# Designing a minibinder for an Acidimicrobiales zinc-finger domain-containing protein

Target sequence: MTEHRSIDSELIEALTAAGDPYLSCDDCFEQTDVAVESLLATDGHLDDPFRVHLLRCPACHDEAVSLAELIGPELGLTPTEATARLDAELVREGAP

Starting binder sequence: SDDDDDDDEIKKILKEKYDAFYKAKEKLIEKLEKSGDDDNKIIKRRIEKAEEIIELIEEAIESL

A model of the two together, with the target as the first chain:
């Protein structure tokens, strides 16, 4: 029996996304720290292209979560509060 | 197993993304060095994530 592939189709789809007006993975990655810090510091909103990309891309979402855990305590939030705020912003139209 | 047009297009895109994240990692390493301190946990975590993404891209290319 061969091992499971570690690659899933969602990662490939996110990396090869067809939507031109949305952020690429590398553009998203480059702005993630500023976007997360601004969200947490100002209780603002994420730009739609960035937010949509995080919903589609598990790798970029995981990085944003990790940054929220590190940035949050600098702003007086627990890591859990910071990640909860990030996820709430990602799904604010249809919050869980 | 066979060479496929779809796989070749996906590999091309993945190689372009590999280069983009590799450049992002290099920029972060330079930024960390300019900070002059290992206290920058945020930059170090971003470097780790870039490395993780690069590894995932390599695995994706190899699986095609």
């Amino acid at each position: 029996m061969t091992e499971h592939r570690s690659i899933d189709s969602e990662l490939i789809e996110a990396l090869t996304a067809a939507g031109d007006p949305y952020l690429s993975c590398d553009d998203c990655f480059e702005q993630t720290d500023v976007a997360v810090e601004s969200l947490l510091a100002t209780d603002g909103h994420l730009d739609d292209p960035f937010r949509v990309h995080l919903l589609r891309c598990p790798a970029c979402h995981d990085e944003a979560v990790s940054l929220a855990e590190l940035i949050g305590p600098e702003l007086g939030l627990t890591p859990t509060e910071a990640t909860a705020r990030l996820d709430a912003e990602l799904v604010r139209e249809g919050a869980p | 197993s066979d060479d496929d047009d779809d796989d070749d297009e996906i590999k091309k895109i993945l190689k372009e993304k590999y280069d983009a994240f590799y450049k992002a990692k290099e920029k972060l390493i330079e930024k960390l060095e300019k900070s002059g301190d290992d206290d920058n946990k945020i930059i170090k975590r971003r470097i780790e994530k870039a490395e993780e993404i690069i590894e995932l891209i390599e695995e994706a290319i190899e699986s095609l």

All structures here, and all effects of substitutions on binding, are computed rather than measured.

## The first helix beside target Phe29

Round 1 makes the substitution Ala24Gly in the binder's first helix, and predicted recognition of the target is better. Ala24 rests against target Phe29, whereas glycine hardly reaches it. Binder Phe21 gains contact with target Ala59 and Cys60, and binder Ala20 with target Cys25, though the second helix gives up some packing. Removing the methyl group may let the first helix settle more closely. This variant becomes the parent sequence, the running best on which further substitutions are made.

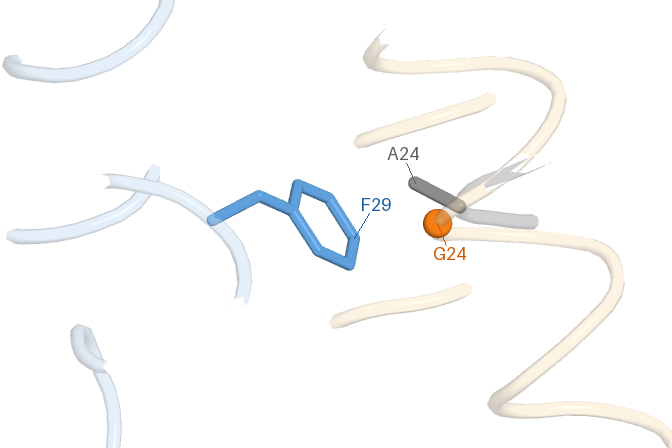
Ala24Gly beside target Phe29, with the old side chain in gray, the new residue in orange and the target in blue. Dashes in these pictures mark polar contacts in a single prediction; the text goes by what most predictions agree on, which may be fewer bonds.

## Contacts along both helices

In round 2, the Glu59Gln variant shows essentially unchanged predicted binding. Glu59, late in the second helix, lies against target Ile7. Glutamine makes no lasting contact, while binder Lys41 picks up target Glu74. The Ile7 contact seems dispensable, and the parent sequence stays.

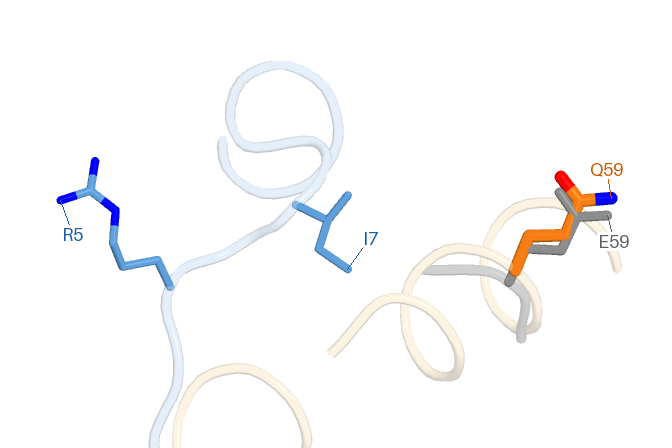
Glu59Gln with target Arg5 and Ile7.

Round 3 tries Arg45His in the second helix, which according to the structural model leaves binding about the same. Like arginine, histidine hydrogen-bonds to the backbone and side chain of target Ser66 and touches Leu70, and it adds packing against target Ser66 and Leu67. The preserved hydrogen bonds may explain the tolerance. Arg45 is retained.

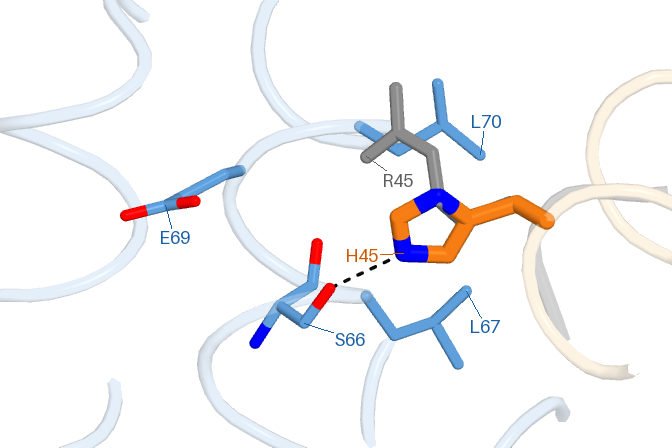
Arg45His with target Ser66, Leu67, Glu69 and Leu70.

In the Leu14Ile variant of round 4, predicted recognition of the target is intact. Leucine at this first-helix position meets target Leu15 and Thr16, while isoleucine, branched nearer the backbone, keeps only Thr16. The site apparently accepts either hydrophobic shape, and the parent sequence keeps leucine.

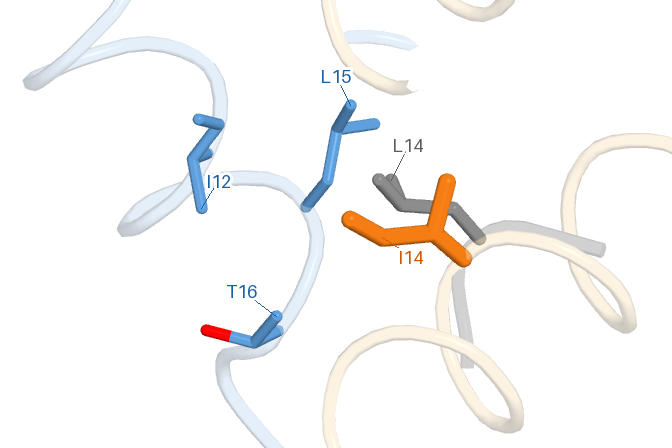
Leu14Ile with target Ile12, Leu15 and Thr16.

## The surface around target Phe29, Glu63 and Ser66

In round 5, the Arg46Val variant shows far poorer predicted binding. From the second helix, Arg46 hydrogen-bonds to the backbone of target Phe29, lies against Phe29 and Leu67, and forms salt bridges with target Asp33 and Glu63. With valine, the binder cannot be placed reliably on the target. A short nonpolar side chain presumably lacks both the reach and the polar groups for this acidic site. The substitution is dropped.

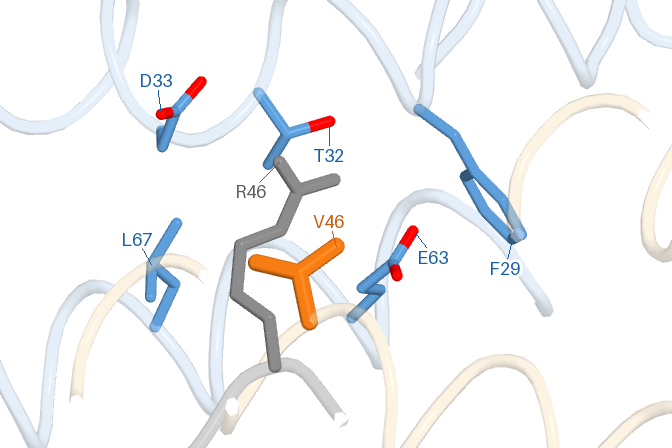
Arg46Val with target Phe29, Thr32, Asp33, Glu63 and Leu67.

Round 6 pairs Ala20Ile with Arg45Ile, and in the model they greatly decrease binding. In the parent sequence, Ala20 sits against target Cys25 and Asp26, and Arg45 hydrogen-bonds to target Ser66. The variant yields no dependable complex. Isoleucine could crowd the first site, and its side chain cannot supply hydrogen bonds at the second, but the two effects cannot be separated. Neither substitution is kept.

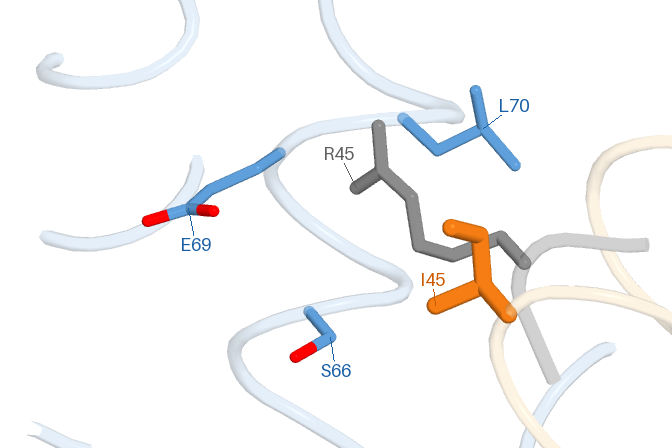
Arg45Ile with target Ser66, Glu69 and Leu70.

In the Phe21Gly variant of round 7, predicted recognition is much poorer. The Phe21 ring extends from the first helix to target Phe29, Ala59 and Cys60, and without it the binder's position becomes uncertain. Glycine probably leaves this hydrophobic patch uncovered and may also loosen the helix. Phe21 stays.

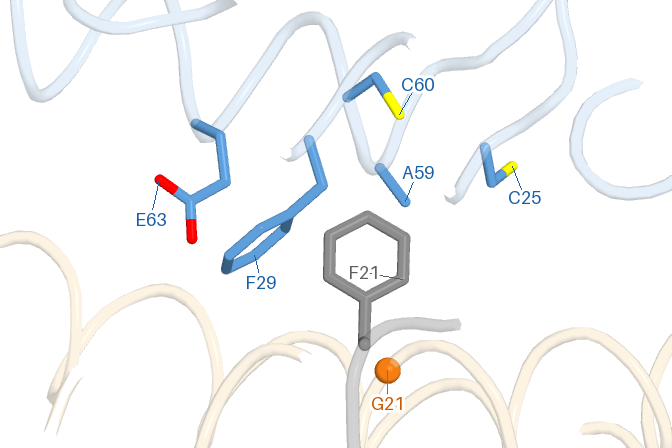
Phe21Gly, laid onto the pose of the parent sequence, with target Cys25, Phe29, Ala59, Cys60 and Glu63.

## The first helix, from target Ile12 to Phe29

In round 8, the Ile10Lys variant shows better predicted binding. Ile10 touches target Ile12, and lysine keeps that contact while extending to target Thr16. Its long aliphatic stem can still pack, and its charge may suit an acidic target, although no salt bridge appears at this stage. Lys10 joins Gly24 in the parent sequence.

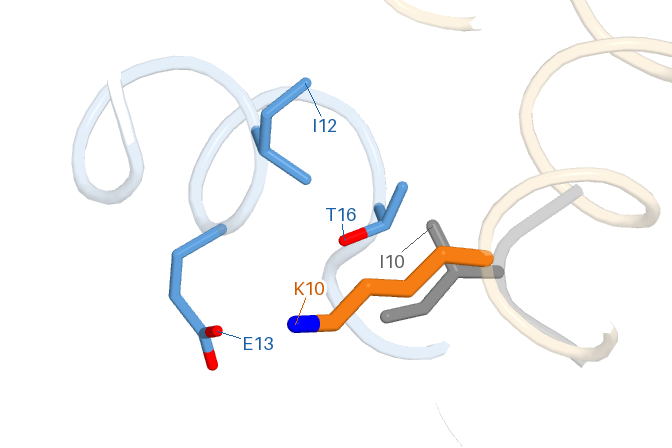
Ile10Lys with target Ile12, Glu13 and Thr16.

Round 9 makes Lys25Arg, which leaves modelled binding essentially unaffected. Both side chains only graze target Phe29, and a new contact between binder Lys17 and target Cys25 brings no evident benefit. Exchanging one positive residue for another seems to matter little here, and Lys25 remains.

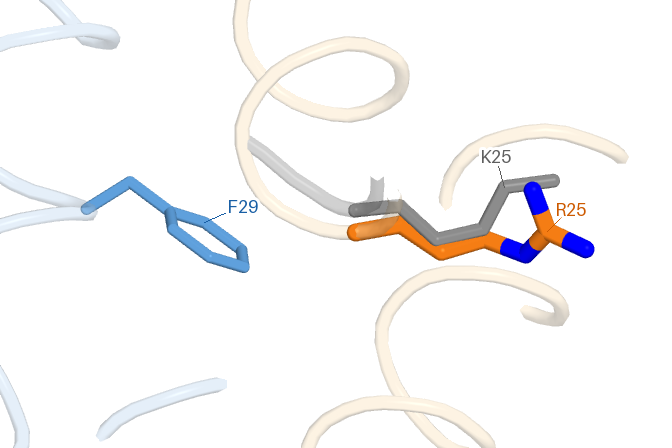
Lys25Arg beside target Phe29.

## The second helix facing target Asp62 and Ile7

Round 10 combines Lys49Leu and Ala60Gly, and predicted recognition of the target is poorer. Leu49 still lies against target Glu63 and Ser66 but loses lysine's packing and salt bridge with target Asp62. Gly60 only brushes target Ile7, where alanine makes steady contact. The backbone hydrogen bond from binder Ala50 to target Glu63 also disappears, while binder Leu56 and Leu64 find new contacts. Lost polar interactions or a more flexible helix could be responsible, so neither substitution can be singled out. Both are set aside.

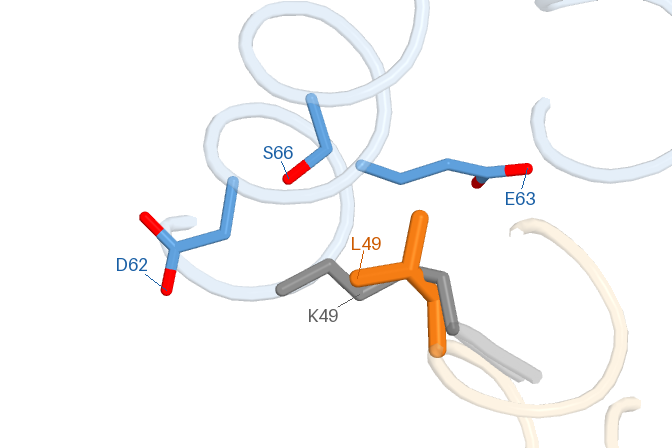
Lys49Leu with target Asp62, Glu63 and Ser66.

## The target surface from Leu15 to Asp33

In round 11, the Gly24Ala variant shows far poorer predicted binding. The restored methyl group again meets target Phe29. Binder Ala20 loses target Cys25, and binder Lys10 loses target Ile12 and Thr16. New contacts, including a salt bridge from binder Lys17 to target Asp26, do not compensate. Together with round 1, this suggests that even a methyl group here shifts how the first helix sits. Gly24 stays.

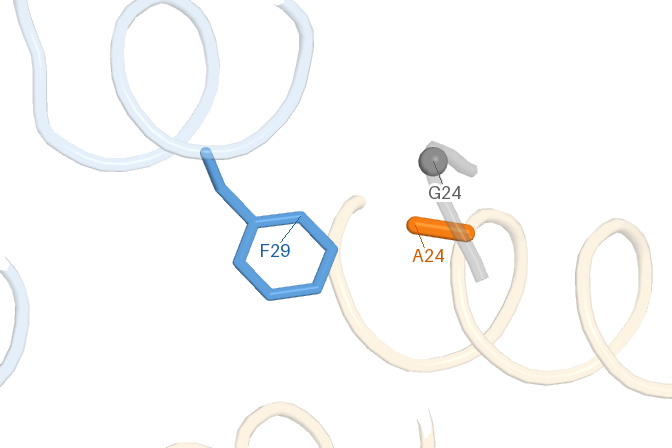
Gly24Ala beside target Phe29.

Round 12 introduces Lys17Arg in the first helix, which according to the structural model decreases binding. Lysine only skims target Leu15, Cys25 and Cys57, whereas arginine hydrogen-bonds to the backbone of target Leu15 and Ala17 and rests against Thr16 and Cys25. The cost may lie in the second helix: binder Ala50 loses its hydrogen bond to target Glu63, binder Leu56 leaves target Leu11, and binder Glu52 approaches the like charge of target Asp62. Despite its richer local contacts, arginine is not adopted.

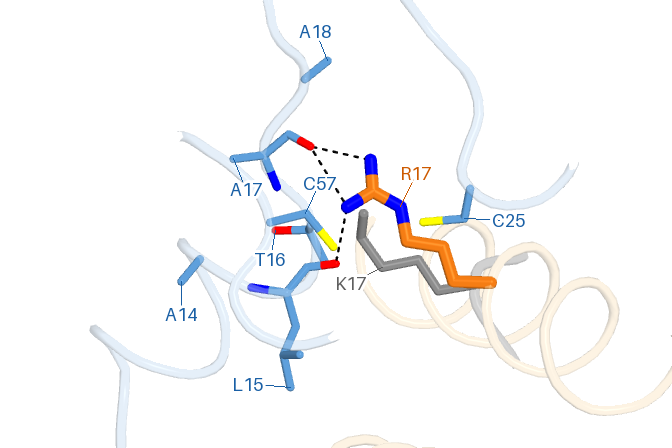
Lys17Arg with target Leu15, Thr16, Ala17, Cys25 and Cys57 among the surrounding residues.

In the Arg46Glu variant of round 13, predicted recognition is poorer. Arginine's hydrogen bond to the target Phe29 backbone and its salt bridge with target Glu63 are gone. Glutamate still touches target Leu67 but puts a negative charge near target Asp33 and Glu63. Repulsion probably contributes, yet neutral valine's larger loss in round 5 suggests that arginine's reach and bonding matter too. Arg46 is retained.

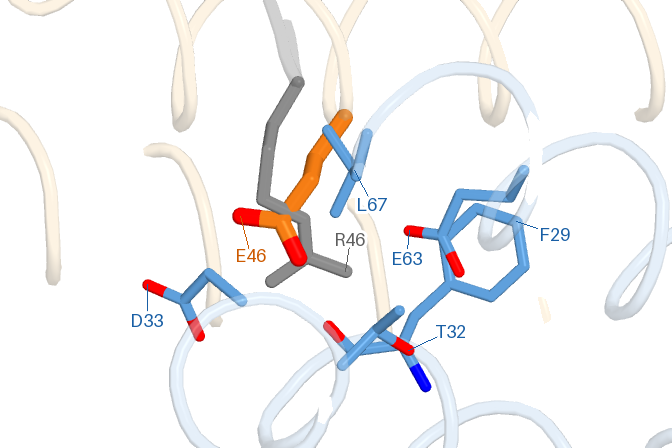
Arg46Glu with target Phe29, Thr32, Asp33, Glu63 and Leu67.

In round 14, the Phe21Leu variant shows much poorer predicted binding. Phe21 now spans target Phe29, Ala59, Cys60 and Glu63, and with leucine no trustworthy arrangement of the complex emerges. Since both leucine and glycine fare badly, the site appears to need the ring's size or flat shape as well as hydrophobicity. The parent sequence is unchanged.

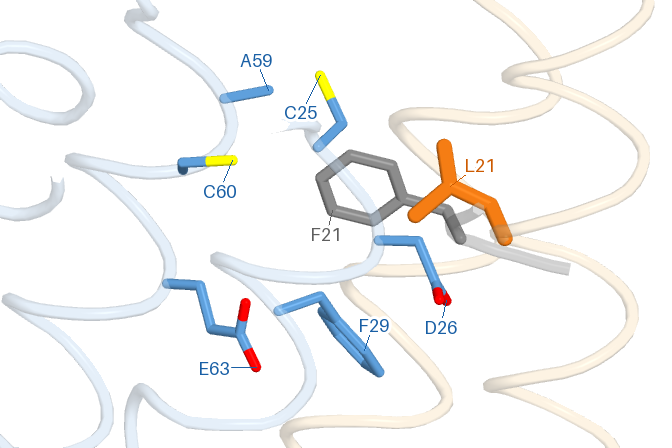
Phe21Leu with target Cys25, Asp26, Phe29, Ala59, Cys60 and Glu63.

Round 15 makes Ile13Lys in the first helix, leaving computed binding about the same. Lysine preserves isoleucine's contact with target Thr16 and adds a hydrogen bond to its backbone, while binder Lys10 loses target Ile12. The gain and loss may cancel, and Ile13 is kept.

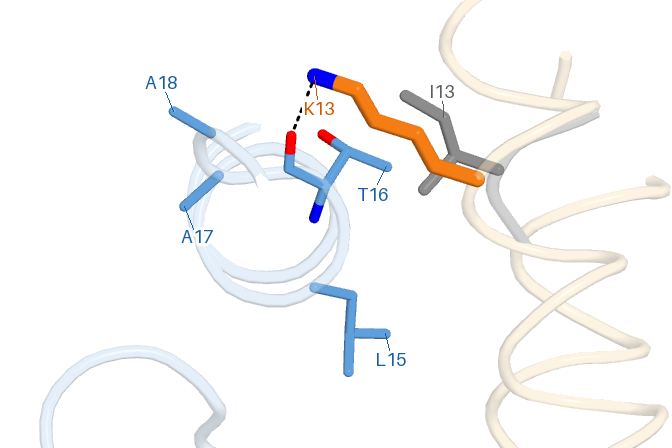
Ile13Lys with target Leu15, Thr16, Ala17 and Ala18.

## The second helix near the target's N-terminus

In the Leu56Val variant of round 16, predicted recognition of the target is better. Leucine lies against target Ile7 and Leu11, while the smaller valine makes only glancing contact with them and with target Thr2 and Leu15. Binder Lys10 also loses target Ile12. These contacts do not explain the improvement. Val56 enters the parent sequence.

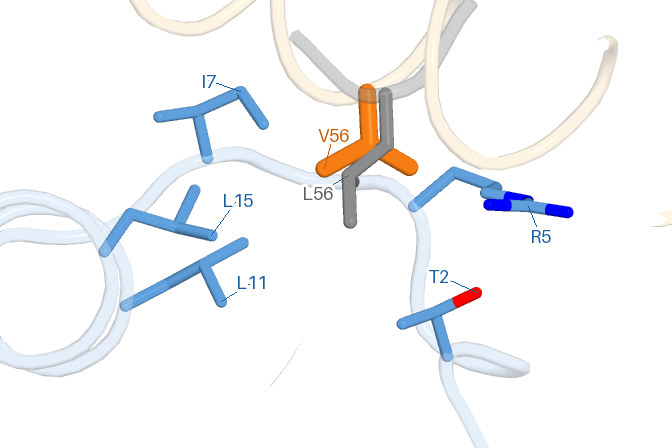
Leu56Val with target Thr2, Arg5, Ile7, Leu11 and Leu15.

In round 17, the Glu58Gln variant shows practically unchanged predicted binding. Neither residue holds a contact with the target, which probably accounts for the indifference to charge. Binder Lys49 gains a hydrogen bond to target Thr2 without apparent benefit, and Glu58 stays.

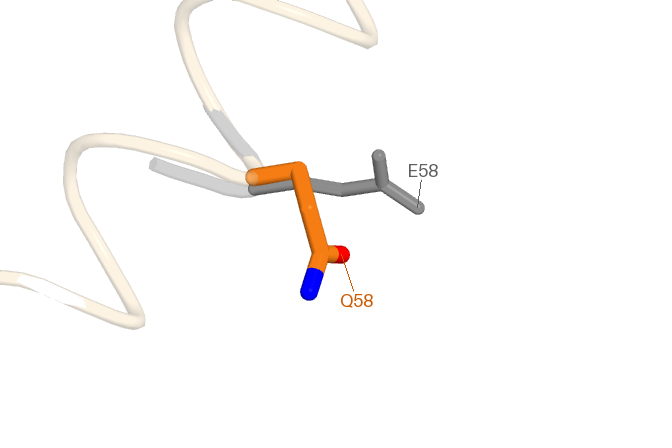
Glu58Gln, with no target residue close enough to be drawn.

## The acidic flanks at target Asp26 and Asp62

Round 18 combines Lys23Arg and Lys49Thr, which according to the structural model increase binding. On the first helix, Lys23 has no stable partner, whereas arginine forms a salt bridge with target Asp26. On the second, Thr49 gives up the salt bridge to target Asp62, stays against target Glu63 and Ser66, and adds a hydrogen bond to Ser66. Binder Arg45 also gains a salt bridge with target Glu69, while binder Ala20 loses target Asp26. The new polar contacts plausibly outweigh the losses, but the credit belongs to the pair. Both are carried forward.

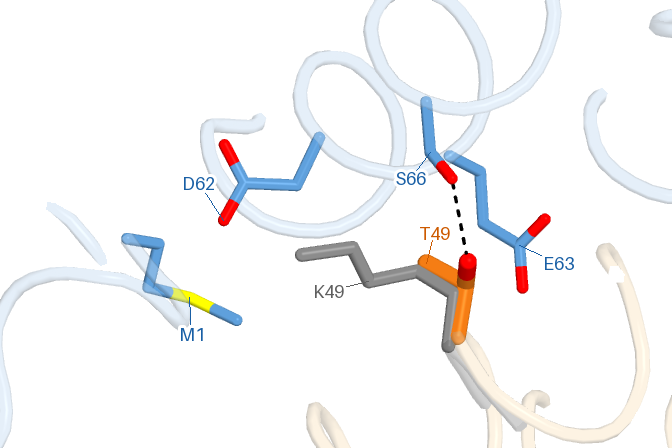
Lys49Thr with target Met1, Asp62, Glu63 and Ser66.

## The interface as a whole

The best design carries Ile10Lys, Lys23Arg, Ala24Gly, Lys49Thr and Leu56Val. It is predicted to bind far better than the starting sequence, and its interface is modelled with confidence.

Final binder sequence: SDDDDDDDEKKKILKEKYDAFYRGKEKLIEKLEKSGDDDNKIIKRRIETAEEIIEVIEEAIESL

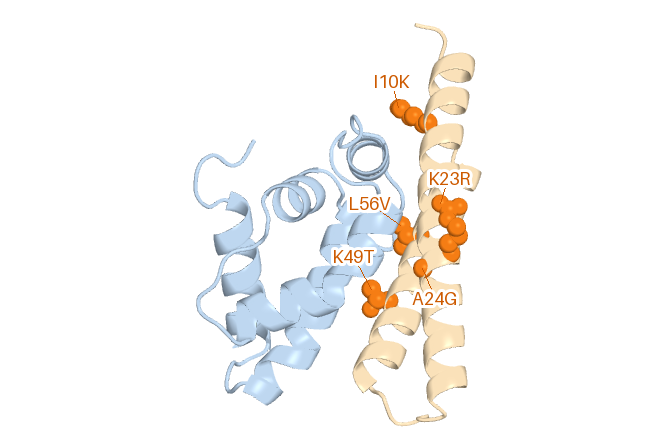
The final complex, with the target in pale blue, the binder in pale orange and the side chains that differ from the start as orange spheres.

The predictions favor a binder anchored by Phe21 and Arg46. Position 21 calls for an aromatic ring against target Cys25, Phe29, Ala59, Cys60 and Glu63. Position 46 calls for a long, positive side chain that bridges target Asp33 and Glu63 and hydrogen-bonds to the Phe29 backbone. At binder position 24, next to that same target phenylalanine, glycine is preferred to alanine in both directions of the exchange.

Around this core, the predictions favor positive residues facing the target's acids. In the final model, binder Lys10, Arg23, Lys27, Lys41 and Arg45 pair with target Glu13, Asp26, Glu30, Glu74 and Glu69, respectively, although only Lys10 is shown to help on its own. Valine is preferred to leucine at binder position 56, and threonine suits position 49, at least alongside Arg23. Binder positions 13, 14, 25, 58 and 59 tolerate the substitutions tried, and position 45 accepts histidine, which keeps the hydrogen bonds to target Ser66.

The predictions argue against shrinking binder Phe21, making position 46 short and nonpolar or acidic, adding a side chain at 24, or placing arginine at 17. They also disfavor Ala20Ile with Arg45Ile, and Lys49Leu with Ala60Gly, though these substitutions are known only as pairs.